This site asks a binder to satisfy charged side chains of both signs, polar loop backbone and small nonpolar patches, all at once. Every polar group that gives up water at the interface needs a new partner. The target is Protein YcaC from Pseudomonadota, possibly a single domain of it, and the binder is an antibody Fv with chains VH and VL. All structures are modelled, and every outcome comes from comparing predicted interfaces rather than from measurement.

Target sequence: MTKPYVRLDKNDAAVLLVDHQAGLLSLVRDIEPDKFKNNVLALGDLAKYFNLPTILTTSFETGPNGPLVPELKAQFPDAPYIARPGNINAWDNEDFVKAVKATGKKTVNYCRCGNRSLRGIPGAFSH

Starting design, the first current lead: VH: QVQLKESGPGLVAPSQSLSITCTVSGFELTFSAVNWVRQPPGKGLEWLGMIGPDGSTSYNSALKSRLSISKDNSKSQVFLKMNSLHTDDTARYYCARGFNGRLQYWGQGTTLTVSS VL: DIQMTQSPASLSASVGETVTITCRASGNINKDEAWYQQKQGKSPQLLVYYSSNLADGVPSRFSGSGSGTQYSLKINSLQPEDFGSYYCQHSYNGVWTFGGGTKLEIK

This is the structural model for those sequences.
Amino acid sequence: MTKPYVRLDKNDAAVLLVDHQAGLLSLVRDIEPDKFKNNVLALGDLAKYFNLPTILTTSFETGPNGPLVPELKAQFPDAPYIARPGNINAWDNEDFVKAVKATGKKTVNYCRCGNRSLRGIPGAFSH
Amino acid sequence: QVQLKESGPGLVAPSQSLSITCTVSGFELTFSAVNWVRQPPGKGLEWLGMIGPDGSTSYNSALKSRLSISKDNSKSQVFLKMNSLHTDDTARYYCARGFNGRLQYWGQGTTLTVSS
Amino acid sequence: DIQMTQSPASLSASVGETVTITCRASGNINKDEAWYQQKQGKSPQLLVYYSSNLADGVPSRFSGSGSGTQYSLKINSLQPEDFGSYYCQHSYNGVWTFGGGTKLEIK
Repeated sequence: MTKPYVRLDKNDAAVLLVDHQAGLLSLVRDIEPDKFKNNVLALGDLAKYFNLPTILTTSFETGPNGPLVPELKAQFPDAPYIARPGNINAWDNEDFVKAVKATGKKTVNYCRCGNRSLRGIPGAFSH
Repeated sequence: QVQLKESGPGLVAPSQSLSITCTVSGFELTFSAVNWVRQPPGKGLEWLGMIGPDGSTSYNSALKSRLSISKDNSKSQVFLKMNSLHTDDTARYYCARGFNGRLQYWGQGTTLTVSS
Repeated sequence: DIQMTQSPASLSASVGETVTITCRASGNINKDEAWYQQKQGKSPQLLVYYSSNLADGVPSRFSGSGSGTQYSLKINSLQPEDFGSYYCQHSYNGVWTFGGGTKLEIK
């Protein structure tokens, strides 16, 4: 009866949705992009259920990466949204770091686009 | 402490424009959305619209043609503008901080009367 | 836009009774639904979020439930301080709508 996956940290944590952009989604090769997107939206529903502060961030959305997938914006219309100009590592962006600190949470669920734990493996999330 | 406070003109003539200011403290407008809600005397709550942390806006579709929401992050102020007022716009106007699709912190509201 | 039909519009009940208020959405709102209490002359206060979670400090006699298009608020063992108005709300897909409200009168 043991499930082989890591659960979302639902206590004293924030959810960080990183680089879920249309152009980047189309590059995910080992799962259909729509299935990966639906897994991320399911994670967003869990964040709402557990009352976790959620932050959206994008990398260079005016370029080939494209905009944040519109379904995520619709799911979290009132969440902090950090459009980074070129920082590949989100933690290098001062505004992103400030938004995370503003949650007051000690731990984070860092959920990057293309993350292996989100590719159809239930409940597995990275740090 | 999270606080929101509305200030507005109190009394406005029909066909004129309304401008109400929400001044916030205890949080940054760059990280939180603010919503506008009104309540006519003796009636229910009506959502008007919101402005998100990134400055994006969403409006009640029935009122969208008359509404504009803007903000000044550095002054911690959110502005509601409504054009072409009628007496039906008489109400108490609230601003509220949103979190995950619900309104946890509310101002005390300010009353607008639209009368000749 | 998805509408919320709240019923009843008014309700009288005695202290100690159990009451239920309902909201029906005109389309699926995926539990993006909340309940508020408003006492006369005061700002609304959040009671329930995401259909069934109690906000901090809300007594356990309050409970929310529902999914899809059907949602309800139940108040067990009604107390004198529970009278006032109640509103459901959805925030589904970035557009927000309140129900028409229920005025709860004791006795």

Numbering runs sequentially along each chain, without a standard antibody scheme.

## Trial 1: VH 101

The replacement is VH p.Gly101Gln, in CDR-H3, where glycine hydrogen-bonds through its backbone to target Asp78. The prediction is about level, so the current lead stays.

Glutamine keeps that bond, adds one to target Lys48 and touches target Pro77. Elsewhere, VL Tyr49 gains a hydrogen bond to target Asn51, while VH Pro53 loses target Ala79. Extra contacts need not bring a net gain.

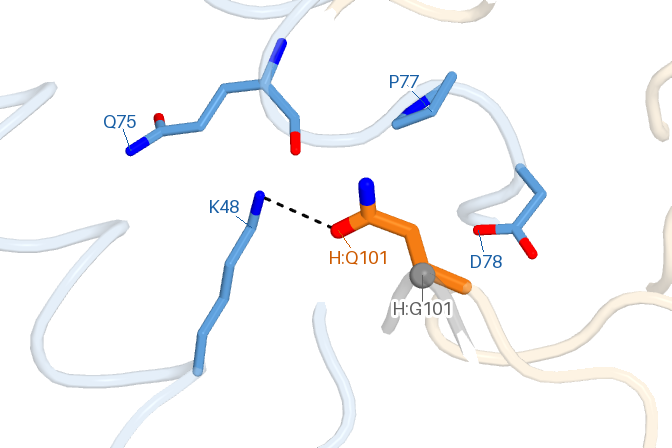
VH p.Gly101Gln beside target Lys48, Pro77 and Asp78, with the old side chain gray, the new one orange and target residues blue. Here and below, any dashes link polar atoms that lie close in one sampled model; the text counts only contacts that most of the models share.

## Trial 2: VH 100

Next door, Asn100 hydrogen-bonds to the backbone of target Leu52. With VH p.Asn100Asp, the design comes out far behind in the prediction.

No reliable binding arrangement emerges. Aspartate has asparagine's shape but cannot donate a side-chain hydrogen bond, and its charge may be unwelcome near target Asp78.

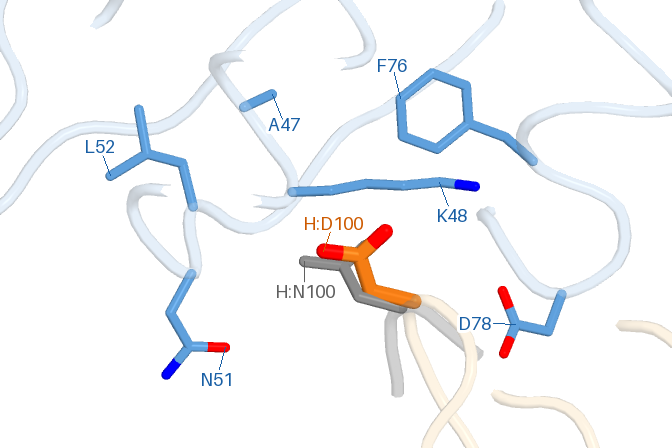
VH p.Asn100Asp, overlaid on the earlier pose, near target Asn51, Leu52 and Asp78.

## Trial 3: VH 54 and 101

This trial combines VH p.Asp54Phe/p.Gly101Ile. Asp54, in CDR-H2, forms a salt bridge with target Lys73 and rests against target Tyr81, while Gly101 bonds to target Asp78. The calculation strongly disfavors the pair.

The antibody's placement becomes uncertain. Phenylalanine cannot make the salt bridge, and branched isoleucine may strain CDR-H3, but their effects cannot be separated.

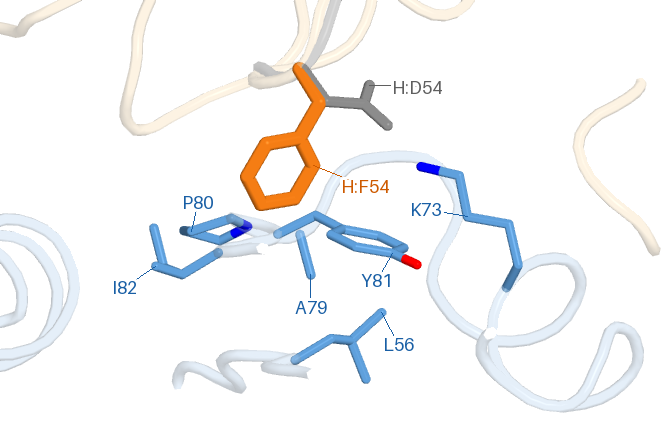
VH p.Asp54Phe, overlaid on the earlier pose, near target Lys73, Pro80 and Tyr81.

## Trial 4: VH 54 and VL 50

Here the replacements are VH p.Asp54Thr/VL p.Tyr50Phe. Asp54 is the partner of target Lys73, and Tyr50, in CDR-L2, lies against target Lys48 and Tyr49. The modelled interface deteriorates sharply.

The antibody shifts. Thr54 touches target Lys73 and Tyr81 without a salt bridge, and Phe50 moves to target Asn51 and Pro53. Some contacts form elsewhere, but VH Phe31 loses target Lys98 and Ala102, and VH Pro53 loses target Asp78. Either the missing charge or the missing hydroxyl could be responsible.

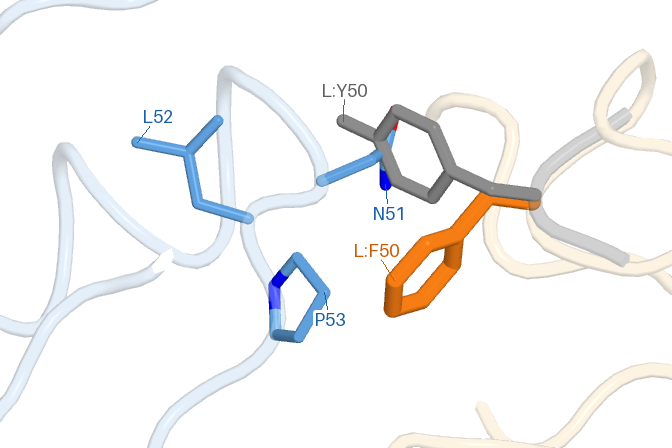
VL p.Tyr50Phe near target Asn51, Leu52 and Pro53, with the old binder overlaid on the new pose.

## Trial 5: VH 100

VH p.Asn100Phe puts an aromatic ring in place of the amide that bonds to the backbone of target Leu52. This design is heavily disfavored by the calculation.

The model cannot settle on a complex. Aspartate and phenylalanine differ greatly, yet neither side chain donates a hydrogen bond, which suggests that this position needs a donor.

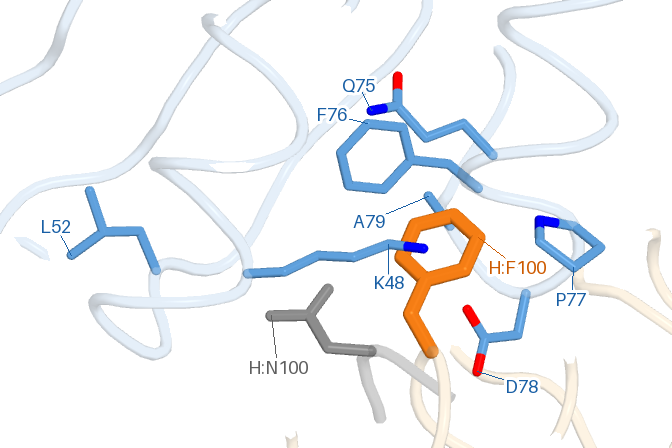
VH p.Asn100Phe, overlaid on the earlier pose, among target Lys48, Leu52, Phe76 and Asp78.

## Trial 6: VH 33 and VL 32

In VH p.Ala33His/VL p.Asp32Gln, both first CDRs change. Ala33 sits against target Asp78, and Asp32 forms a salt bridge with target Lys48. The variant falls well behind in the prediction.

Its position on the target is unresolved. Histidine may crowd a space suited to a methyl group, and glutamine gives up the charge pairing. Either could account for the loss.

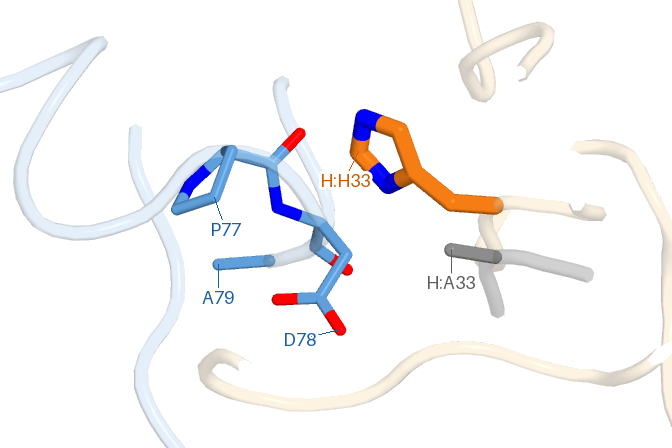
VH p.Ala33His beside target Pro77, Asp78 and Ala79.

## Trial 7: VH 98

Gly98, at the start of CDR-H3, only grazes target Asp78. On making VH p.Gly98Val, the modelled interface deteriorates severely.

No dependable pose remains. So faint a contact hardly explains this, but valine may lack room, or may forbid a backbone shape that glycine allows.

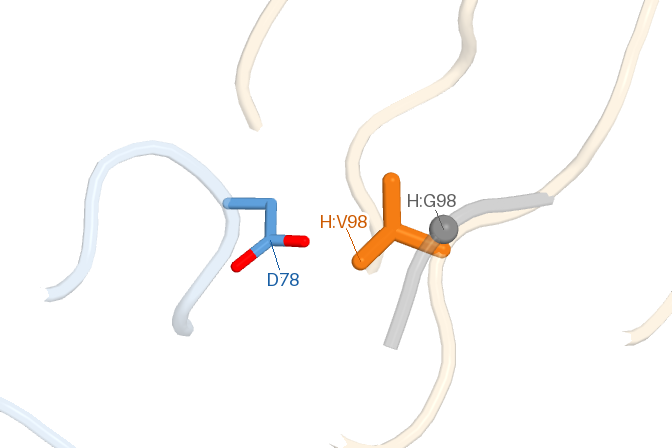
VH p.Gly98Val, overlaid on the earlier pose, beside target Asp78.

## Trial 8: VH 53

VH p.Pro53Arg replaces the CDR-H2 proline that nestles against target Asp78, Ala79 and Pro80. The calculation puts it far behind the current lead.

The model offers no trustworthy placement. Although arginine could in principle pair with the aspartate, a compact ring probably fits this surface better and helps shape the binder's loop.

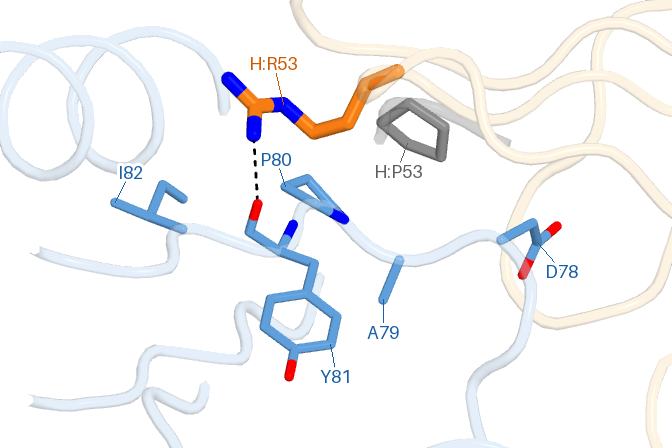
VH p.Pro53Arg near target Asp78, Ala79, Pro80 and Tyr81.

## Trial 9: VH 99

VH p.Phe99Lys replaces the CDR-H3 ring that lies against target Asn51 and Pro53. The design comes out ahead in the prediction and becomes the current lead.

Lys99 gives up those contacts and hydrogen-bonds through its backbone to target Asp78, which VL Trp96 now touches too. A flexible, positive side chain may help the loop settle around that aspartate, though no salt bridge appears.

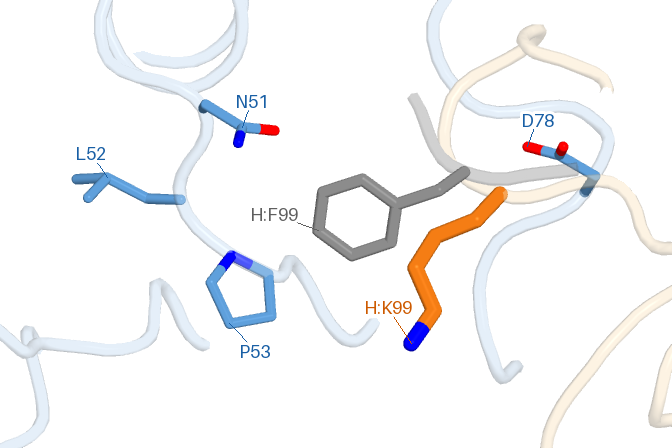
VH p.Phe99Lys near target Asn51, Pro53 and Asp78.

## Trial 10: VH 99

The new lysine, whose backbone bonds to target Asp78, is exchanged in VH p.Lys99Leu. The calculation disfavors this by a wide margin.

The pose becomes unreliable. Leucine has the same backbone groups, so the side chain evidently matters. Since phenylalanine supports a complex, nonpolar character alone is no explanation, and leucine's branched shape may fit poorly.

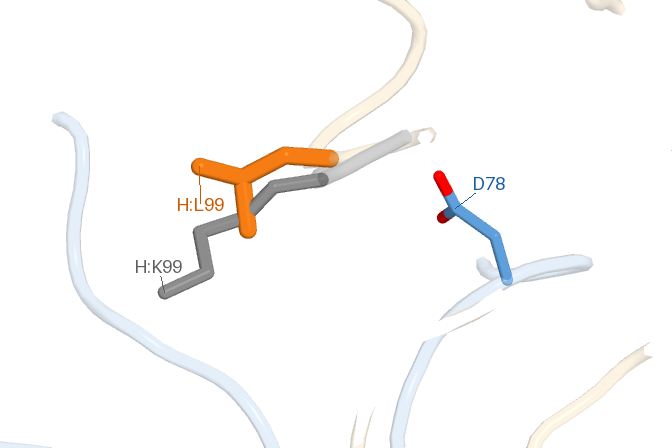
VH p.Lys99Leu, overlaid on the earlier pose, beside target Asp78.

## Trial 11: VL 49

In the current lead, framework residue VL Tyr49 both touches and hydrogen-bonds to target Asn51. With VL p.Tyr49Phe, the modelled interface deteriorates, and the replacement is dropped.

The ring still makes contact, but the hydrogen bond disappears. The two residues differ only by a hydroxyl, making that bond the likely cause.

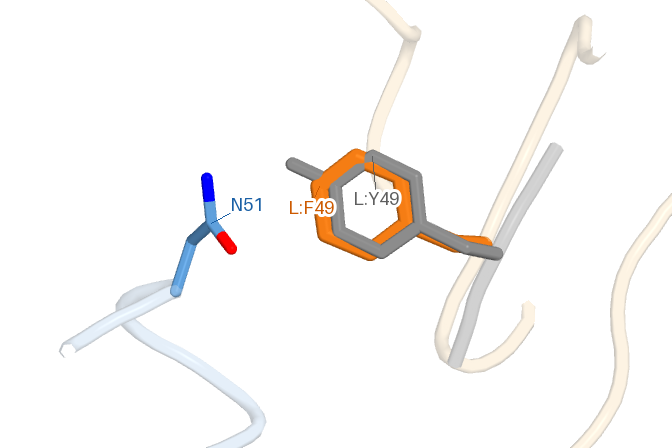
VL p.Tyr49Phe beside target Asn51.

## Trial 12: VH 58 and 102

The replacements are VH p.Ser58Tyr/p.Arg102Asn. Ser58, in CDR-H2, has no consistent target contact, and Arg102, in CDR-H3, hydrogen-bonds to target Asn51. Favored by the calculation, the pair joins Lys99 in the current lead.

Tyr58 reaches target Pro77, and aromatic rings generally sit well against proline. Asn102 keeps a bond to target Asn51 with a shorter, neutral side chain. VH Lys99 now touches target Asn51 and Pro53 and bonds to the Asn51 backbone, perhaps using space that arginine vacates. Neither replacement can be credited alone.

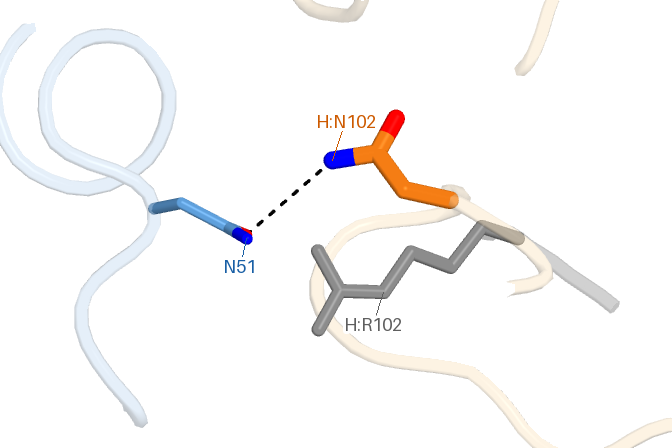
VH p.Arg102Asn beside target Asn51.

## Trial 13: VH 30

VH p.Thr30Lys alters a CDR-H1 residue with no lasting hold on the target. The modelled interface is essentially unchanged in quality, and the current lead stays.

Lys30 does form a salt bridge with target Asp95. At the rim of the site, such a pair may barely repay the cost of displacing water and restraining a long side chain.

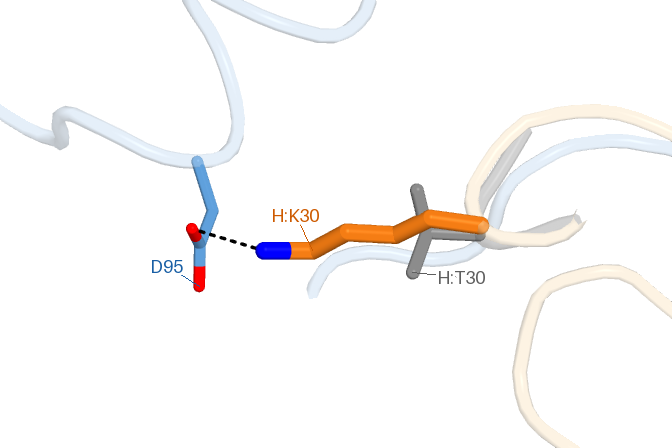
VH p.Thr30Lys beside target Asp95.

## Trial 14: VH 99 and 101

This trial makes VH p.Lys99Leu/p.Gly101Gln. Lys99 touches target Asn51 and Pro53 and bonds to the Asn51 backbone, while Gly101 bonds to target Asp78. In the prediction, the combination trails badly.

Both new residues bond through their backbones to target Asp78, and Gln101 again reaches target Lys48 and Pro77. However, VH Tyr58 loses target Pro77, and VH Asn100 loses target Lys48 and its bond to Leu52. Leucine is the likelier cause, given trials 1 and 10, although those use earlier backgrounds.

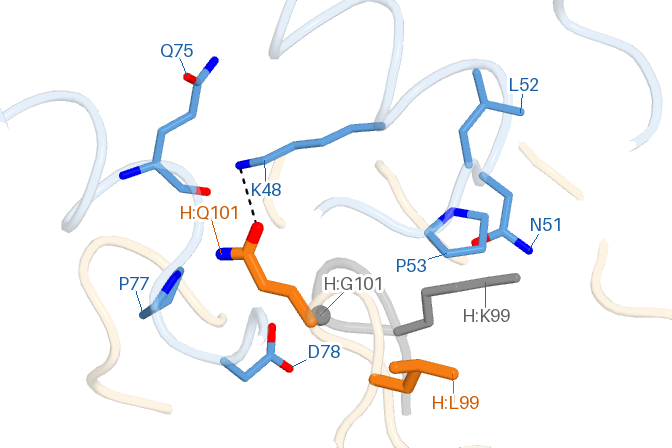
VH p.Lys99Leu/p.Gly101Gln among target Lys48, Asn51, Pro53, Pro77 and Asp78.

## The resulting design

The best design comes from trial 12 and carries VH p.Ser58Tyr/p.Phe99Lys/p.Arg102Asn, with VL unchanged. It comes out far ahead of the start in the prediction, with a confidently modelled interface.

Final sequence: VH: QVQLKESGPGLVAPSQSLSITCTVSGFELTFSAVNWVRQPPGKGLEWLGMIGPDGSTYYNSALKSRLSISKDNSKSQVFLKMNSLHTDDTARYYCARGKNGNLQYWGQGTTLTVSS VL: DIQMTQSPASLSASVGETVTITCRASGNINKDEAWYQQKQGKSPQLLVYYSSNLADGVPSRFSGSGSGTQYSLKINSLQPEDFGSYYCQHSYNGVWTFGGGTKLEIK

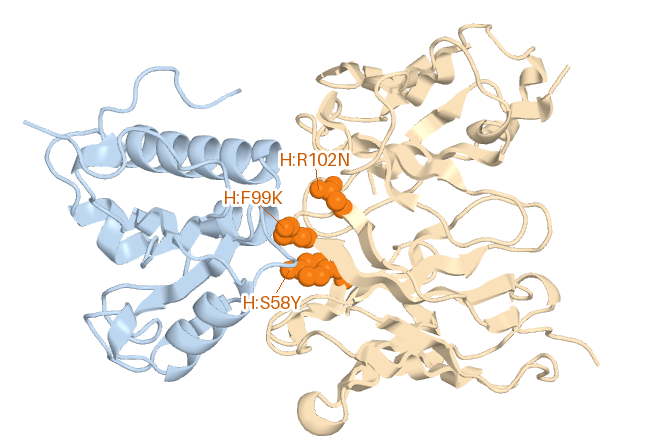
The whole final complex, with the target pale blue, the binder pale orange and side chains that differ from the start as orange spheres.

## What this target wants

The predictions favor a polar CDR-H3 engaging the target loops around Asn51 and Asp78: lysine at VH 99, asparagine at VH 100 to bond to the Leu52 backbone, and a hydrogen-bonding side chain at VH 102. They favor glycine at VH 98, proline at VH 53 and tyrosine at VL 49. VH Tyr58, against target Pro77, is favored together with VH Asn102.

Around this center, the favored models keep VH Asp54 and VL Asp32 opposite target Lys73 and Lys48, VH Ala33 against target Asp78, and VL Tyr50 against target Lys48 and Tyr49, though these positions are only tested in pairs. VH Phe31, never varied, covers target Lys98, Ala99 and Ala102.

The calculations argue against leucine at VH 99, losing the amide at VH 100, and adding bulk at VH 53 or 98. Extra contacts from VH 30 or 101 bring no clear predicted gain.